# Mutating a helical minibinder against SarZ

The starting design is a 66-residue minibinder that lays two helices against its target, the HTH-type transcriptional regulator SarZ from Dehalobacter. None of these binders has been made or assayed; their structures and binding outcomes are all computed.

Target sequence: MEDCIYKSSPYRSPGSRIAVLYRMDRDFFAKKLKEYCLGTSEMAVLLQLSYYRELSQDQISTNIVMDKTTLSKIVKKLLHKGHIYMVRDTQDNRVHLLGLTQKGQEMIPVLKDATAEWVSIISKGFEPEEITLFCNILDRMIVSVEAYEADQVNN

Starting binder sequence: GRRERLLREFARYDRRAIRRAKRAGGRESRRRFAKIRYAYHKFHDALDNGDLDKAEYFLRYLRRLA

Folding the sequences together gives this model.
Amino acid sequence: MEDCIYKSSPYRSPGSRIAVLYRMDRDFFAKKLKEYCLGTSEMAVLLQLSYYRELSQDQISTNIVMDKTTLSKIVKKLLHKGHIYMVRDTQDNRVHLLGLTQKGQEMIPVLKDATAEWVSIISKGFEPEEITLFCNILDRMIVSVEAYEADQVNN
Amino acid sequence: GRRERLLREFARYDRRAIRRAKRAGGRESRRRFAKIRYAYHKFHDALDNGDLDKAEYFLRYLRRLA
Repeated sequence: MEDCIYKSSPYRSPGSRIAVLYRMDRDFFAKKLKEYCLGTSEMAVLLQLSYYRELSQDQISTNIVMDKTTLSKIVKKLLHKGHIYMVRDTQDNRVHLLGLTQKGQEMIPVLKDATAEWVSIISKGFEPEEITLFCNILDRMIVSVEAYEADQVNN
Repeated sequence: GRRERLLREFARYDRRAIRRAKRAGGRESRRRFAKIRYAYHKFHDALDNGDLDKAEYFLRYLRRLA
């Protein structure tokens, strides 16, 4: 068998394909959000807040897998831009809760429309059942990685 | 309605499950956080698809972690 430069093709493995799609996803949303001066991490936080009246920073960092340092920076940007507000939890004054302002709420349809457009692009030519299966497979891959990472801690 | 109730309950148990996961420490903490994230994504997928029975299933899953 000849060794050739194509052994490391960026499209040969599931991981390479995921990396390519992730880069394309980030580029798509960067372009869509440019006129609103929003980053994709800000978009993720705003969309999570659209489901709930208020969330703690711990809930946000846990649920979208964002480290606390990065989330703190994103929260500061969103507060400065006026998209979110911060209040102290009346039941636990050590906890701050985040919610959408009216300005933040007005962005939600824009973000949802951009998301729907991206989904339409990547789903073109597939049956709905194929997309459902693909999403379930991705979820199972994520679970496998998280289980592996949990086992790296010897306790 | 039902959707709003499920969201309120999910947020409540999410906070409790996170608190419990923090107390566990080490490998158990990581396993609990992975399960919380799994429940979160499956719950919201179900809500977005209008499948409130499936959403309630994952709410109950989360409750076991709280």

The binder's first helix runs from target Tyr51 and Tyr52 across a polar patch formed by Asp58, Gln59, Thr62 and Asn63. Its second helix meets the same tyrosines and extends along the target's C-terminal region, including Val143, Glu146 and Ala150. Every mutation is made in the binder, starting from the best design so far, called the incumbent.

## p.Arg27Glu

Does p.Arg27Glu do anything to predicted binding at all? Yes, it weakens it. Arg27, on the binder's second helix, rests against target Ala150 and Asp151. The glutamate design cannot be placed reliably, so its contacts are unknown, but repulsion from Asp151 is a plausible cause. The starting design remains the incumbent.

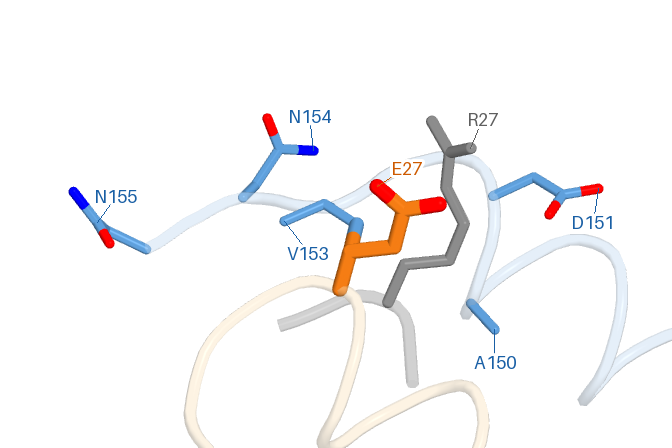
p.Arg27Glu near target Ala150 and Asp151, with the old side chain gray, the new one orange and target residues blue. In every panel, a dashed line is a polar contact in that particular model; the text counts only contacts that most of the models share.

## p.Tyr38Phe

Does p.Tyr38Phe render the binder less effective in the prediction? No; it is about equally effective, and the mutation is not kept. Either ring on the second helix lies against target Val143, suggesting that the hydroxyl adds little to this hydrophobic contact.

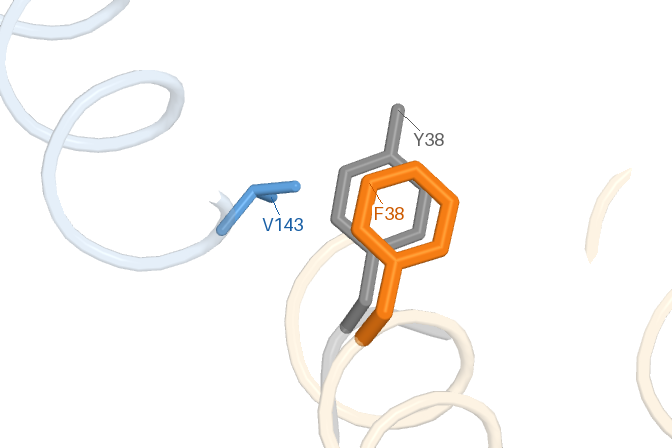
p.Tyr38Phe beside target Val143.

## p.Phe43Asn

Does p.Phe43Asn compromise modelled binding relative to the incumbent? No, it's a large improvement. Phe43, on the binder's second helix, only grazes target Tyr52, whereas asparagine hydrogen-bonds to it. A small amide may suit the tyrosine's polar edge better than a bulky ring does.

Adjustments elsewhere may contribute: binder Glu4 gains a salt bridge to target Arg53, binder Phe10 meets Tyr52, and binder Arg15 hydrogen-bonds to target Gln59. Some packing is lost, including that of binder Ala11 against Tyr52. This design becomes the incumbent.

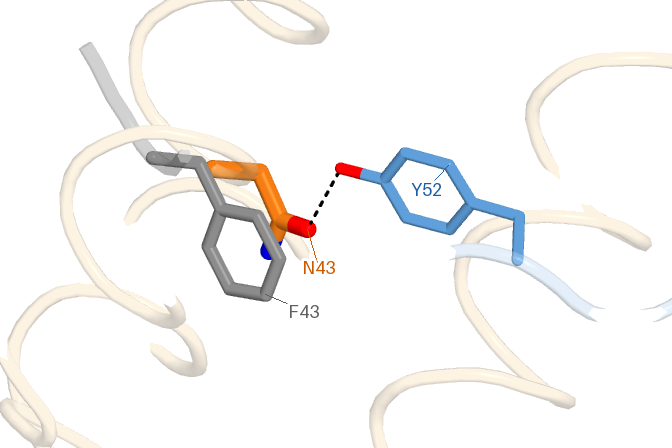
p.Phe43Asn beside target Tyr52.

## p.Asp48Phe

Is p.Asp48Phe expected to increase affinity? No; little change is expected. Asp48, on the binder's second helix, both touches and hydrogen-bonds to target Tyr51. Phenylalanine keeps only the packing, and its larger nonpolar surface may offset the missing bond. Aspartate stays.

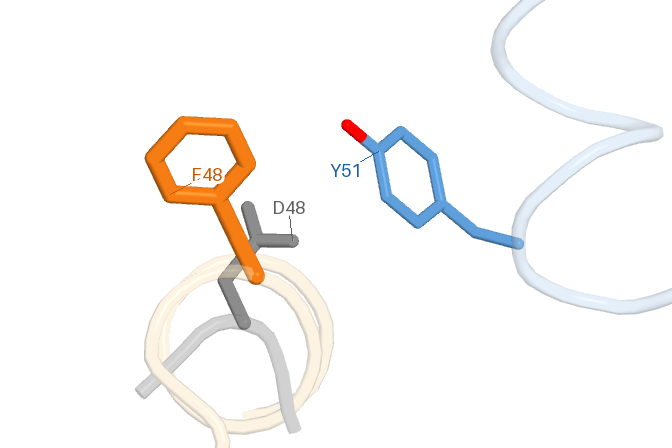
p.Asp48Phe beside target Tyr51.

## p.Arg15Lys

Does p.Arg15Lys have any effect on computed binding? Yes, it weakens it greatly. Arg15, on the binder's first helix, forms a salt bridge with target Asp89, hydrogen-bonds to Gln59 and lies against Gln59 and Leu97. Lysine retains just the salt bridge and the Gln59 packing, and a backbone hydrogen bond between binder His44 and target Tyr52 also disappears. Charge alone apparently cannot replace arginine's broad, hydrogen-bonding guanidinium group, so arginine is retained.

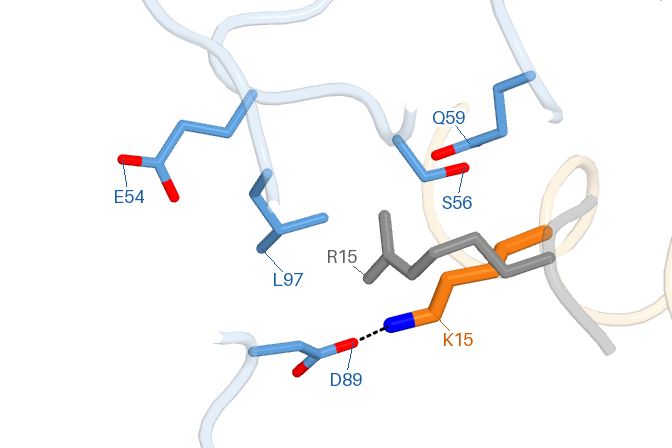
p.Arg15Lys among target Gln59, Asp89 and Leu97.

## p.Ala11Leu

Is p.Ala11Leu predicted to make the binder less effective? Yes, less effective. Ala11, on the binder's first helix, makes a backbone hydrogen bond with target Gln59. Leucine preserves it and reaches target Tyr52, but binder Phe10 loses its contact with that ring. The extra bulk may disturb an already close fit, and the mutation is dropped.

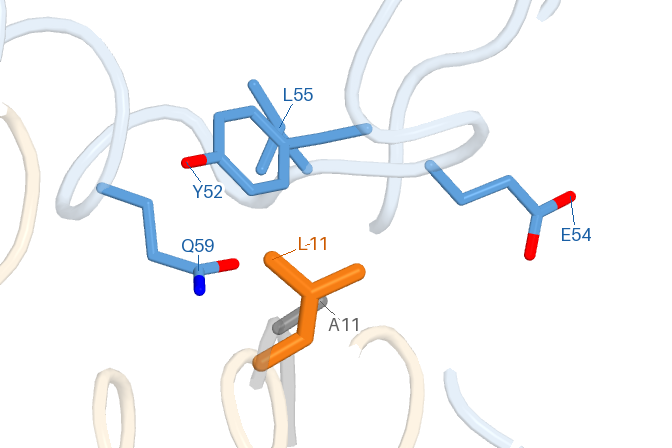
p.Ala11Leu near target Tyr52, Glu54, Leu55 and Gln59.

## p.Ile18Glu

Does p.Ile18Glu compromise predicted binding? Yes, severely. Ile18, on the binder's first helix, nestles against target Asp58, Gln59 and Thr62. No dependable arrangement emerges for the glutamate design. It probably suffers from losing hydrophobic packing and bringing a negative charge close to Asp58. The incumbent stands.

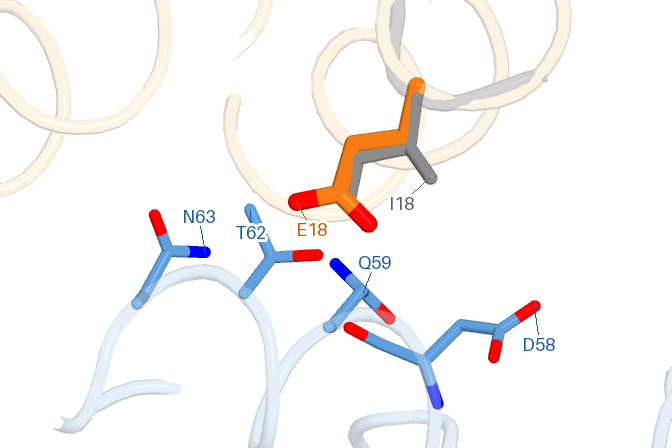
p.Ile18Glu, laid onto the earlier design's pose, near target Asp58, Gln59 and Thr62.

## p.Tyr40Phe

Should p.Tyr40Phe be expected to raise affinity? No; a decrease is expected. On the binder's second helix, either ring contacts target Gln48, Tyr52 and Asn63, but only tyrosine can hydrogen-bond to Gln48. Binder Glu4 also loses its salt bridge, and binder His44 its backbone bond with Tyr52. This hydroxyl seems to help position the binder, and tyrosine stays.

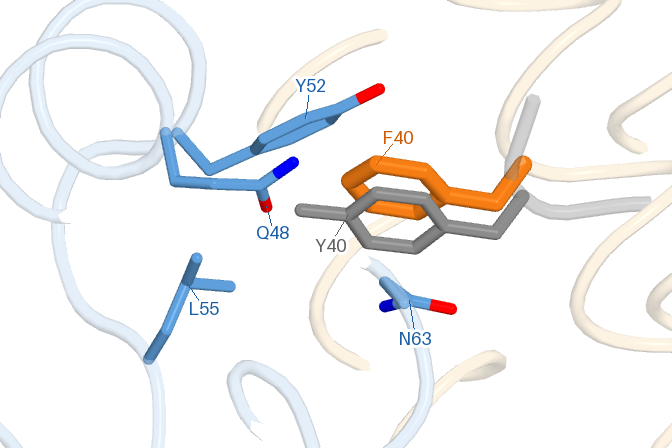
p.Tyr40Phe among target Gln48, Tyr52 and Asn63.

## p.Ile18Lys

Does p.Ile18Lys change modelled binding at all? Yes, it weakens it sharply. Lysine could in principle pair with target Asp58, yet isoleucine's fit against Asp58, Gln59 and Thr62 gives way to a complex too uncertain to interpret. Since both charges fare badly, the likely requirement is a branched, nonpolar side chain. Isoleucine is retained.

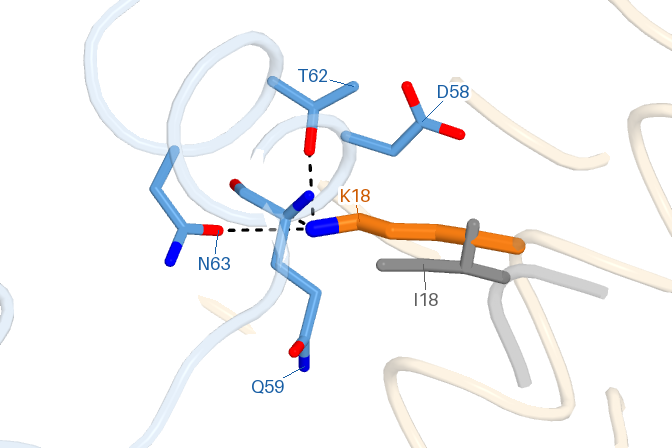
p.Ile18Lys near target Asp58, Gln59 and Thr62.

## p.Arg30Trp

Does p.Arg30Trp leave the binder less effective? Yes, it is predicted to bind less well. Arg30, on the binder's second helix, touches target Ala150 and hydrogen-bonds to Asn154 and the backbone of Glu149 and Gln152. Tryptophan instead leans on target Val153, and the binder shifts.

New contacts form around target Tyr52 and Arg53 while others break, including the hydrogen bond from binder Asp14 to target Asn63. Accommodating the large ring may be what unsettles the interface. The mutation is set aside.

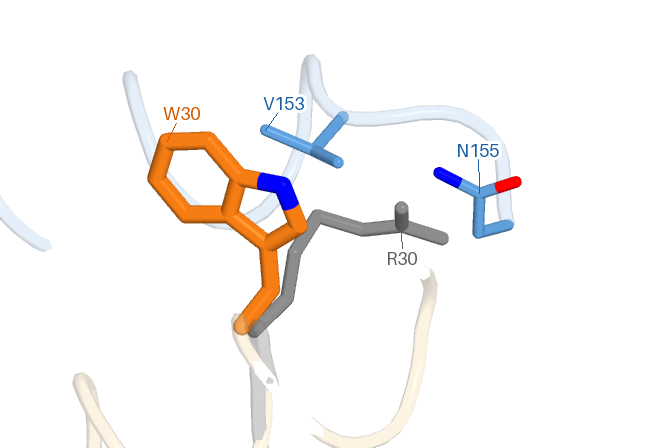
p.Arg30Trp near target Val153 and Asn155, with the old binder laid onto the new pose.

## p.Ala11Phe

Does p.Ala11Phe compromise computed binding relative to the incumbent? Yes, by a wide margin. The ring reaches target Glu54, Leu55, Gln59 and Leu97, but alanine's backbone bond with Gln59 is gone. Binder Arg15 loses its Gln59 hydrogen bond and Leu97 contact, and binder Ile18 parts from target Asp58. Together with the leucine result, this suggests that bulk here displaces more valuable neighbors. Alanine stays.

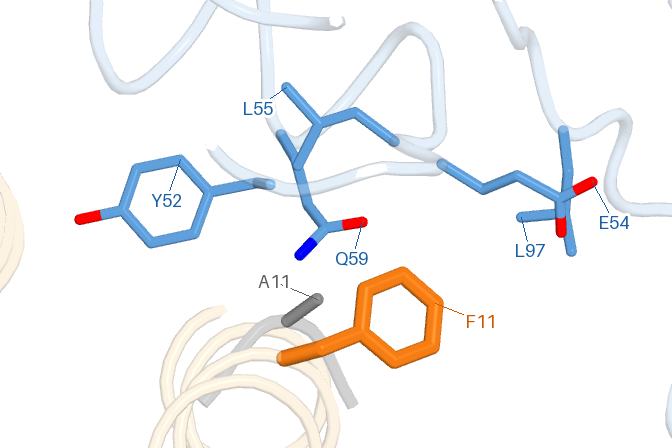
p.Ala11Phe among target Glu54, Leu55, Gln59 and Leu97.

## p.His41Arg

Is p.His41Arg expected to increase affinity? Yes, an increase is expected. His41, on the binder's second helix, hydrogen-bonds to the backbone of target Asn63. Arginine exchanges that bond for packing against target Ile142 and a salt bridge with Glu146, which binder Ala34 now touches too. A long, positive side chain appears well matched to this acidic target helix. The mutation joins p.Phe43Asn in the incumbent.

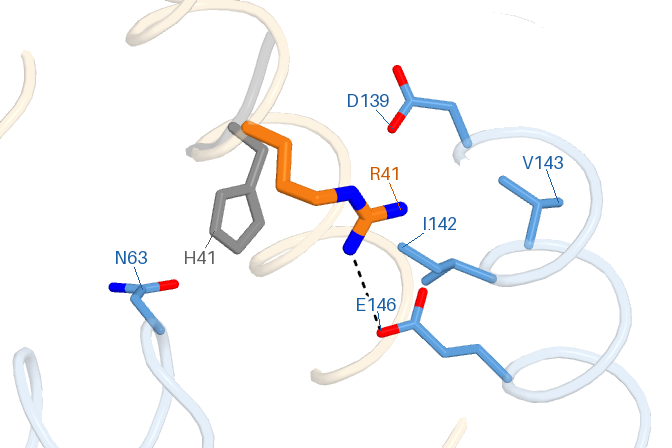
p.His41Arg among target Asn63, Ile142 and Glu146.

## p.Asp14Gln

Does p.Asp14Gln do anything to predicted binding? Yes, it strengthens it. Both residues hydrogen-bond from the first helix to target Gln59 and Asn63. Binder His44 gains packing against target Tyr52 as binder Phe10 loses it, and binder Ile18 and Phe33 leave target Thr62. These contacts do not clearly explain the gain, though a neutral amide may be easier to bury than a carboxylate. The mutation is carried forward.

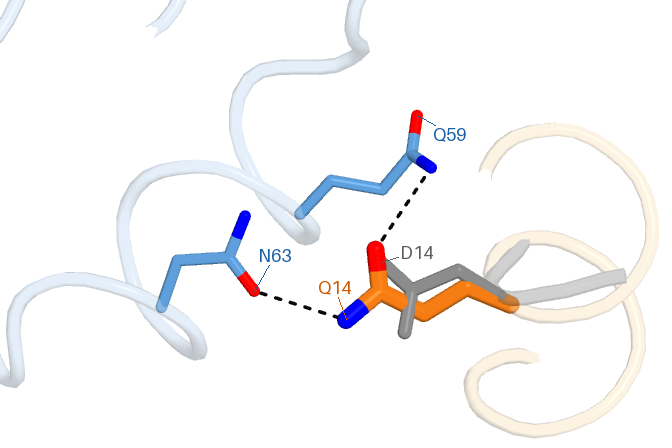
p.Asp14Gln beside target Gln59 and Asn63.

## p.Arg30Ser

Does p.Arg30Ser render the modelled binder less effective? No; it is about equally effective. Serine gives up arginine's bonds to the backbone of target Glu149 and Gln152 and its contact with Asn155, keeping Ala150 and adding Val153. Binder Arg27 gains a hydrogen bond to the Val153 backbone, which may compensate. The incumbent is unchanged.

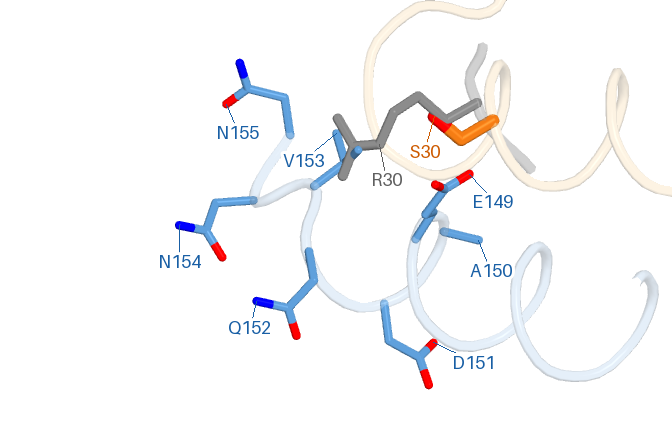
p.Arg30Ser near target Glu149, Ala150, Gln152 and Val153.

## p.Arg30His

Does p.Arg30His compromise predicted binding? No, it roughly matches the incumbent, without replacing it. Like serine, histidine lacks arginine's backbone bonds and sits against target Ala150 and Val153, while binder Arg27 bonds to the Val153 backbone. The target's tail seems able to accommodate a modest ring.

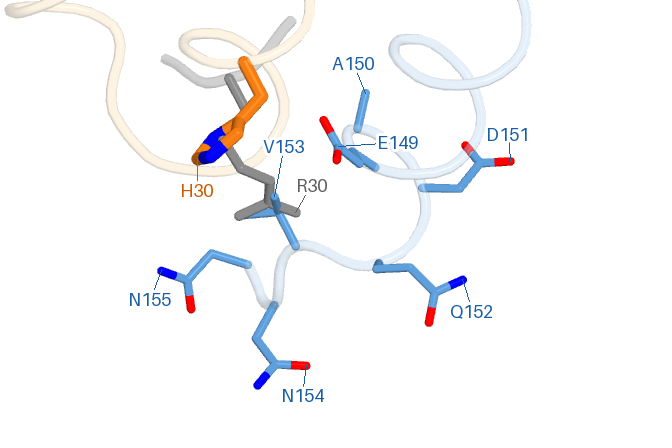
p.Arg30His near target Glu149, Ala150, Gln152 and Val153.

## p.His44Asp

Is higher affinity expected from p.His44Asp? No; lower affinity is expected. His44, on the binder's second helix, lies against target Tyr51 and Tyr52. Aspartate replaces this packing with a hydrogen bond to Tyr52, and binder Asp48 loses its hold on Tyr51. The new bond apparently cannot repay the lost coverage of the aromatic pair, so histidine stays.

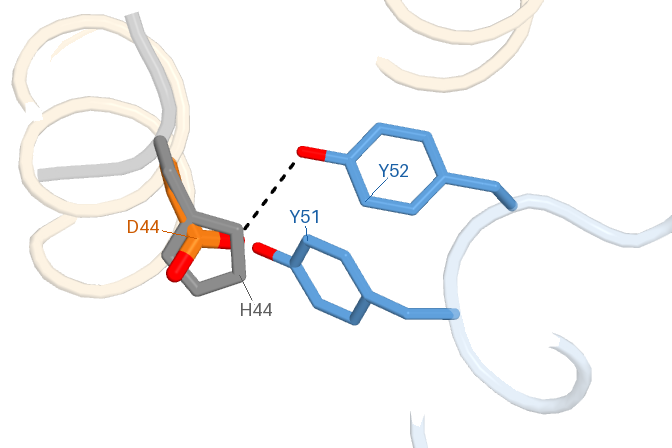
p.His44Asp beside target Tyr51 and Tyr52.

## p.Arg30Gln

Does p.Arg30Gln alter computed binding at all? Not really, it's neutral, and it is not adopted. Arginine's backbone bonds again give way to packing against target Ala150 and Val153, while binder Arg27 hydrogen-bonds to the backbone of both. The neighboring arginine may once more be making up the difference.

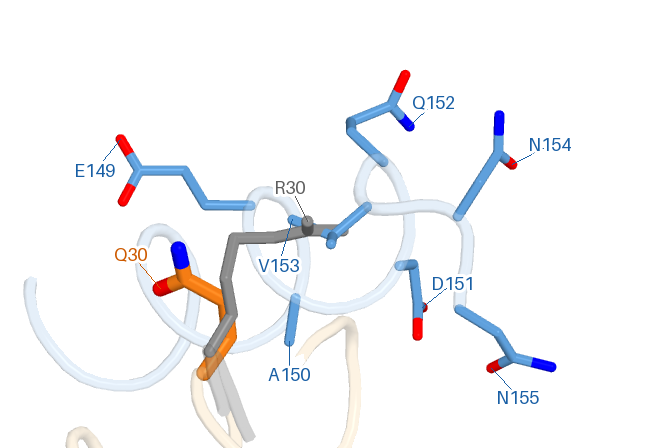
p.Arg30Gln near target Glu149, Ala150, Gln152 and Val153.

## p.Arg8Gln

Is p.Arg8Gln predicted to make the binder less effective? No; it does about as well. Arg8, on the binder's first helix, sits near the similarly charged target Arg53, which glutamine only brushes. Removing the charge brings no clear benefit, perhaps because water already screens the repulsion. Arginine remains.

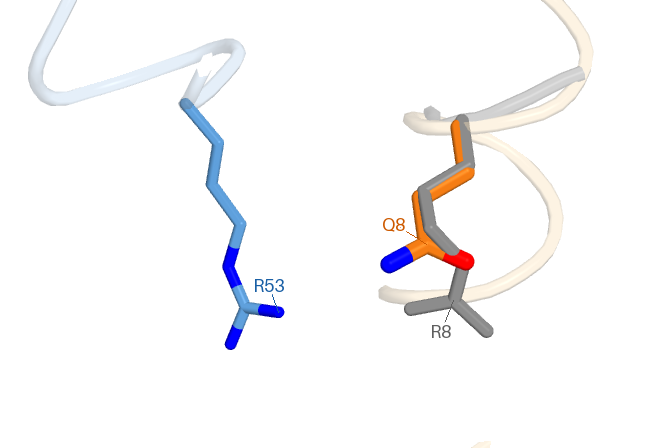
p.Arg8Gln beside target Arg53.

## p.Arg19Gln

Does p.Arg19Gln compromise modelled binding? No, it comes out about level, and the incumbent stands. Arg19, on the binder's first helix, forms a salt bridge with target Asp92, whereas glutamine makes only glancing contact with target Asp58. That bridge to a target loop seems to contribute little.

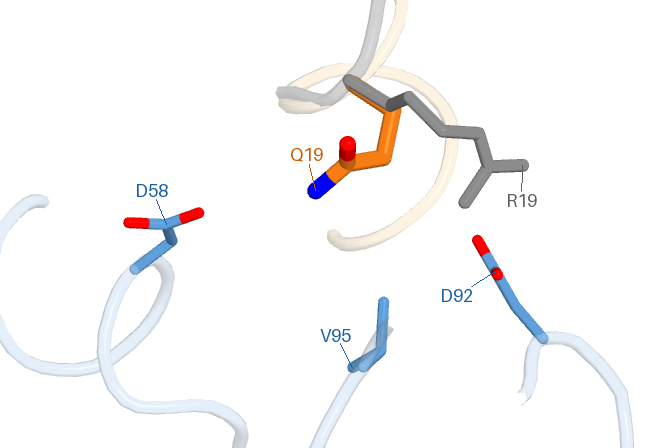
p.Arg19Gln near target Asp58, Asp92 and Val95.

## p.Asp14Gln + p.Phe43Asn + p.His41Arg

The best design overall carries p.Asp14Gln + p.Phe43Asn + p.His41Arg. It is predicted to bind far better than the starting design, and its interface is modelled with confidence.

Final binder sequence: GRRERLLREFARYQRRAIRRAKRAGGRESRRRFAKIRYAYRKNHDALDNGDLDKAEYFLRYLRRLA

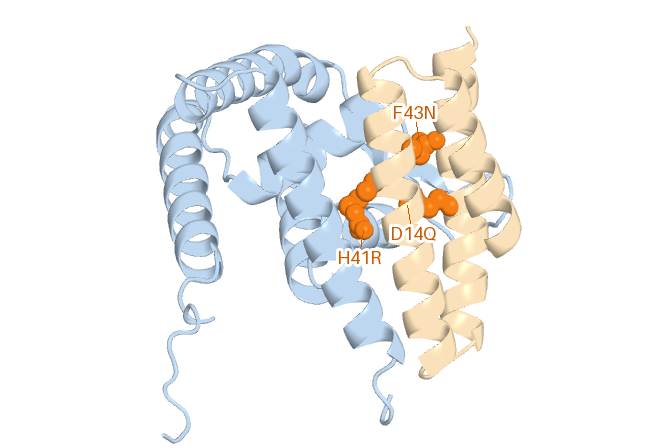
The whole final complex, with the target pale blue, the binder pale orange and the side chains that differ from the start as orange spheres.

## What SarZ wants from a binder

On the binder's first helix, the predictions favor a close fit around target Gln59: a small alanine at position 11, a neutral glutamine at 14, arginine at 15 and a nonpolar isoleucine at 18.

On the second helix, they favor tyrosine at 40 to bond with target Gln48, arginine at 41 to reach target Ile142 and Glu146, and histidine at 44 against target Tyr51 and Tyr52. Asparagine is strongly preferred to phenylalanine at 43, although its hydrogen bond to Tyr52 is not evident in the final complex and may not be the whole explanation.

Binder positions 8, 19, 38 and 48 tolerate the replacements tried, and position 30 accepts several polar residues. The predictions disfavor bulk at 11, lysine at 15, either charge at 18, acidic residues at 27 or 44, tryptophan at 30 and loss of the hydroxyl at 40.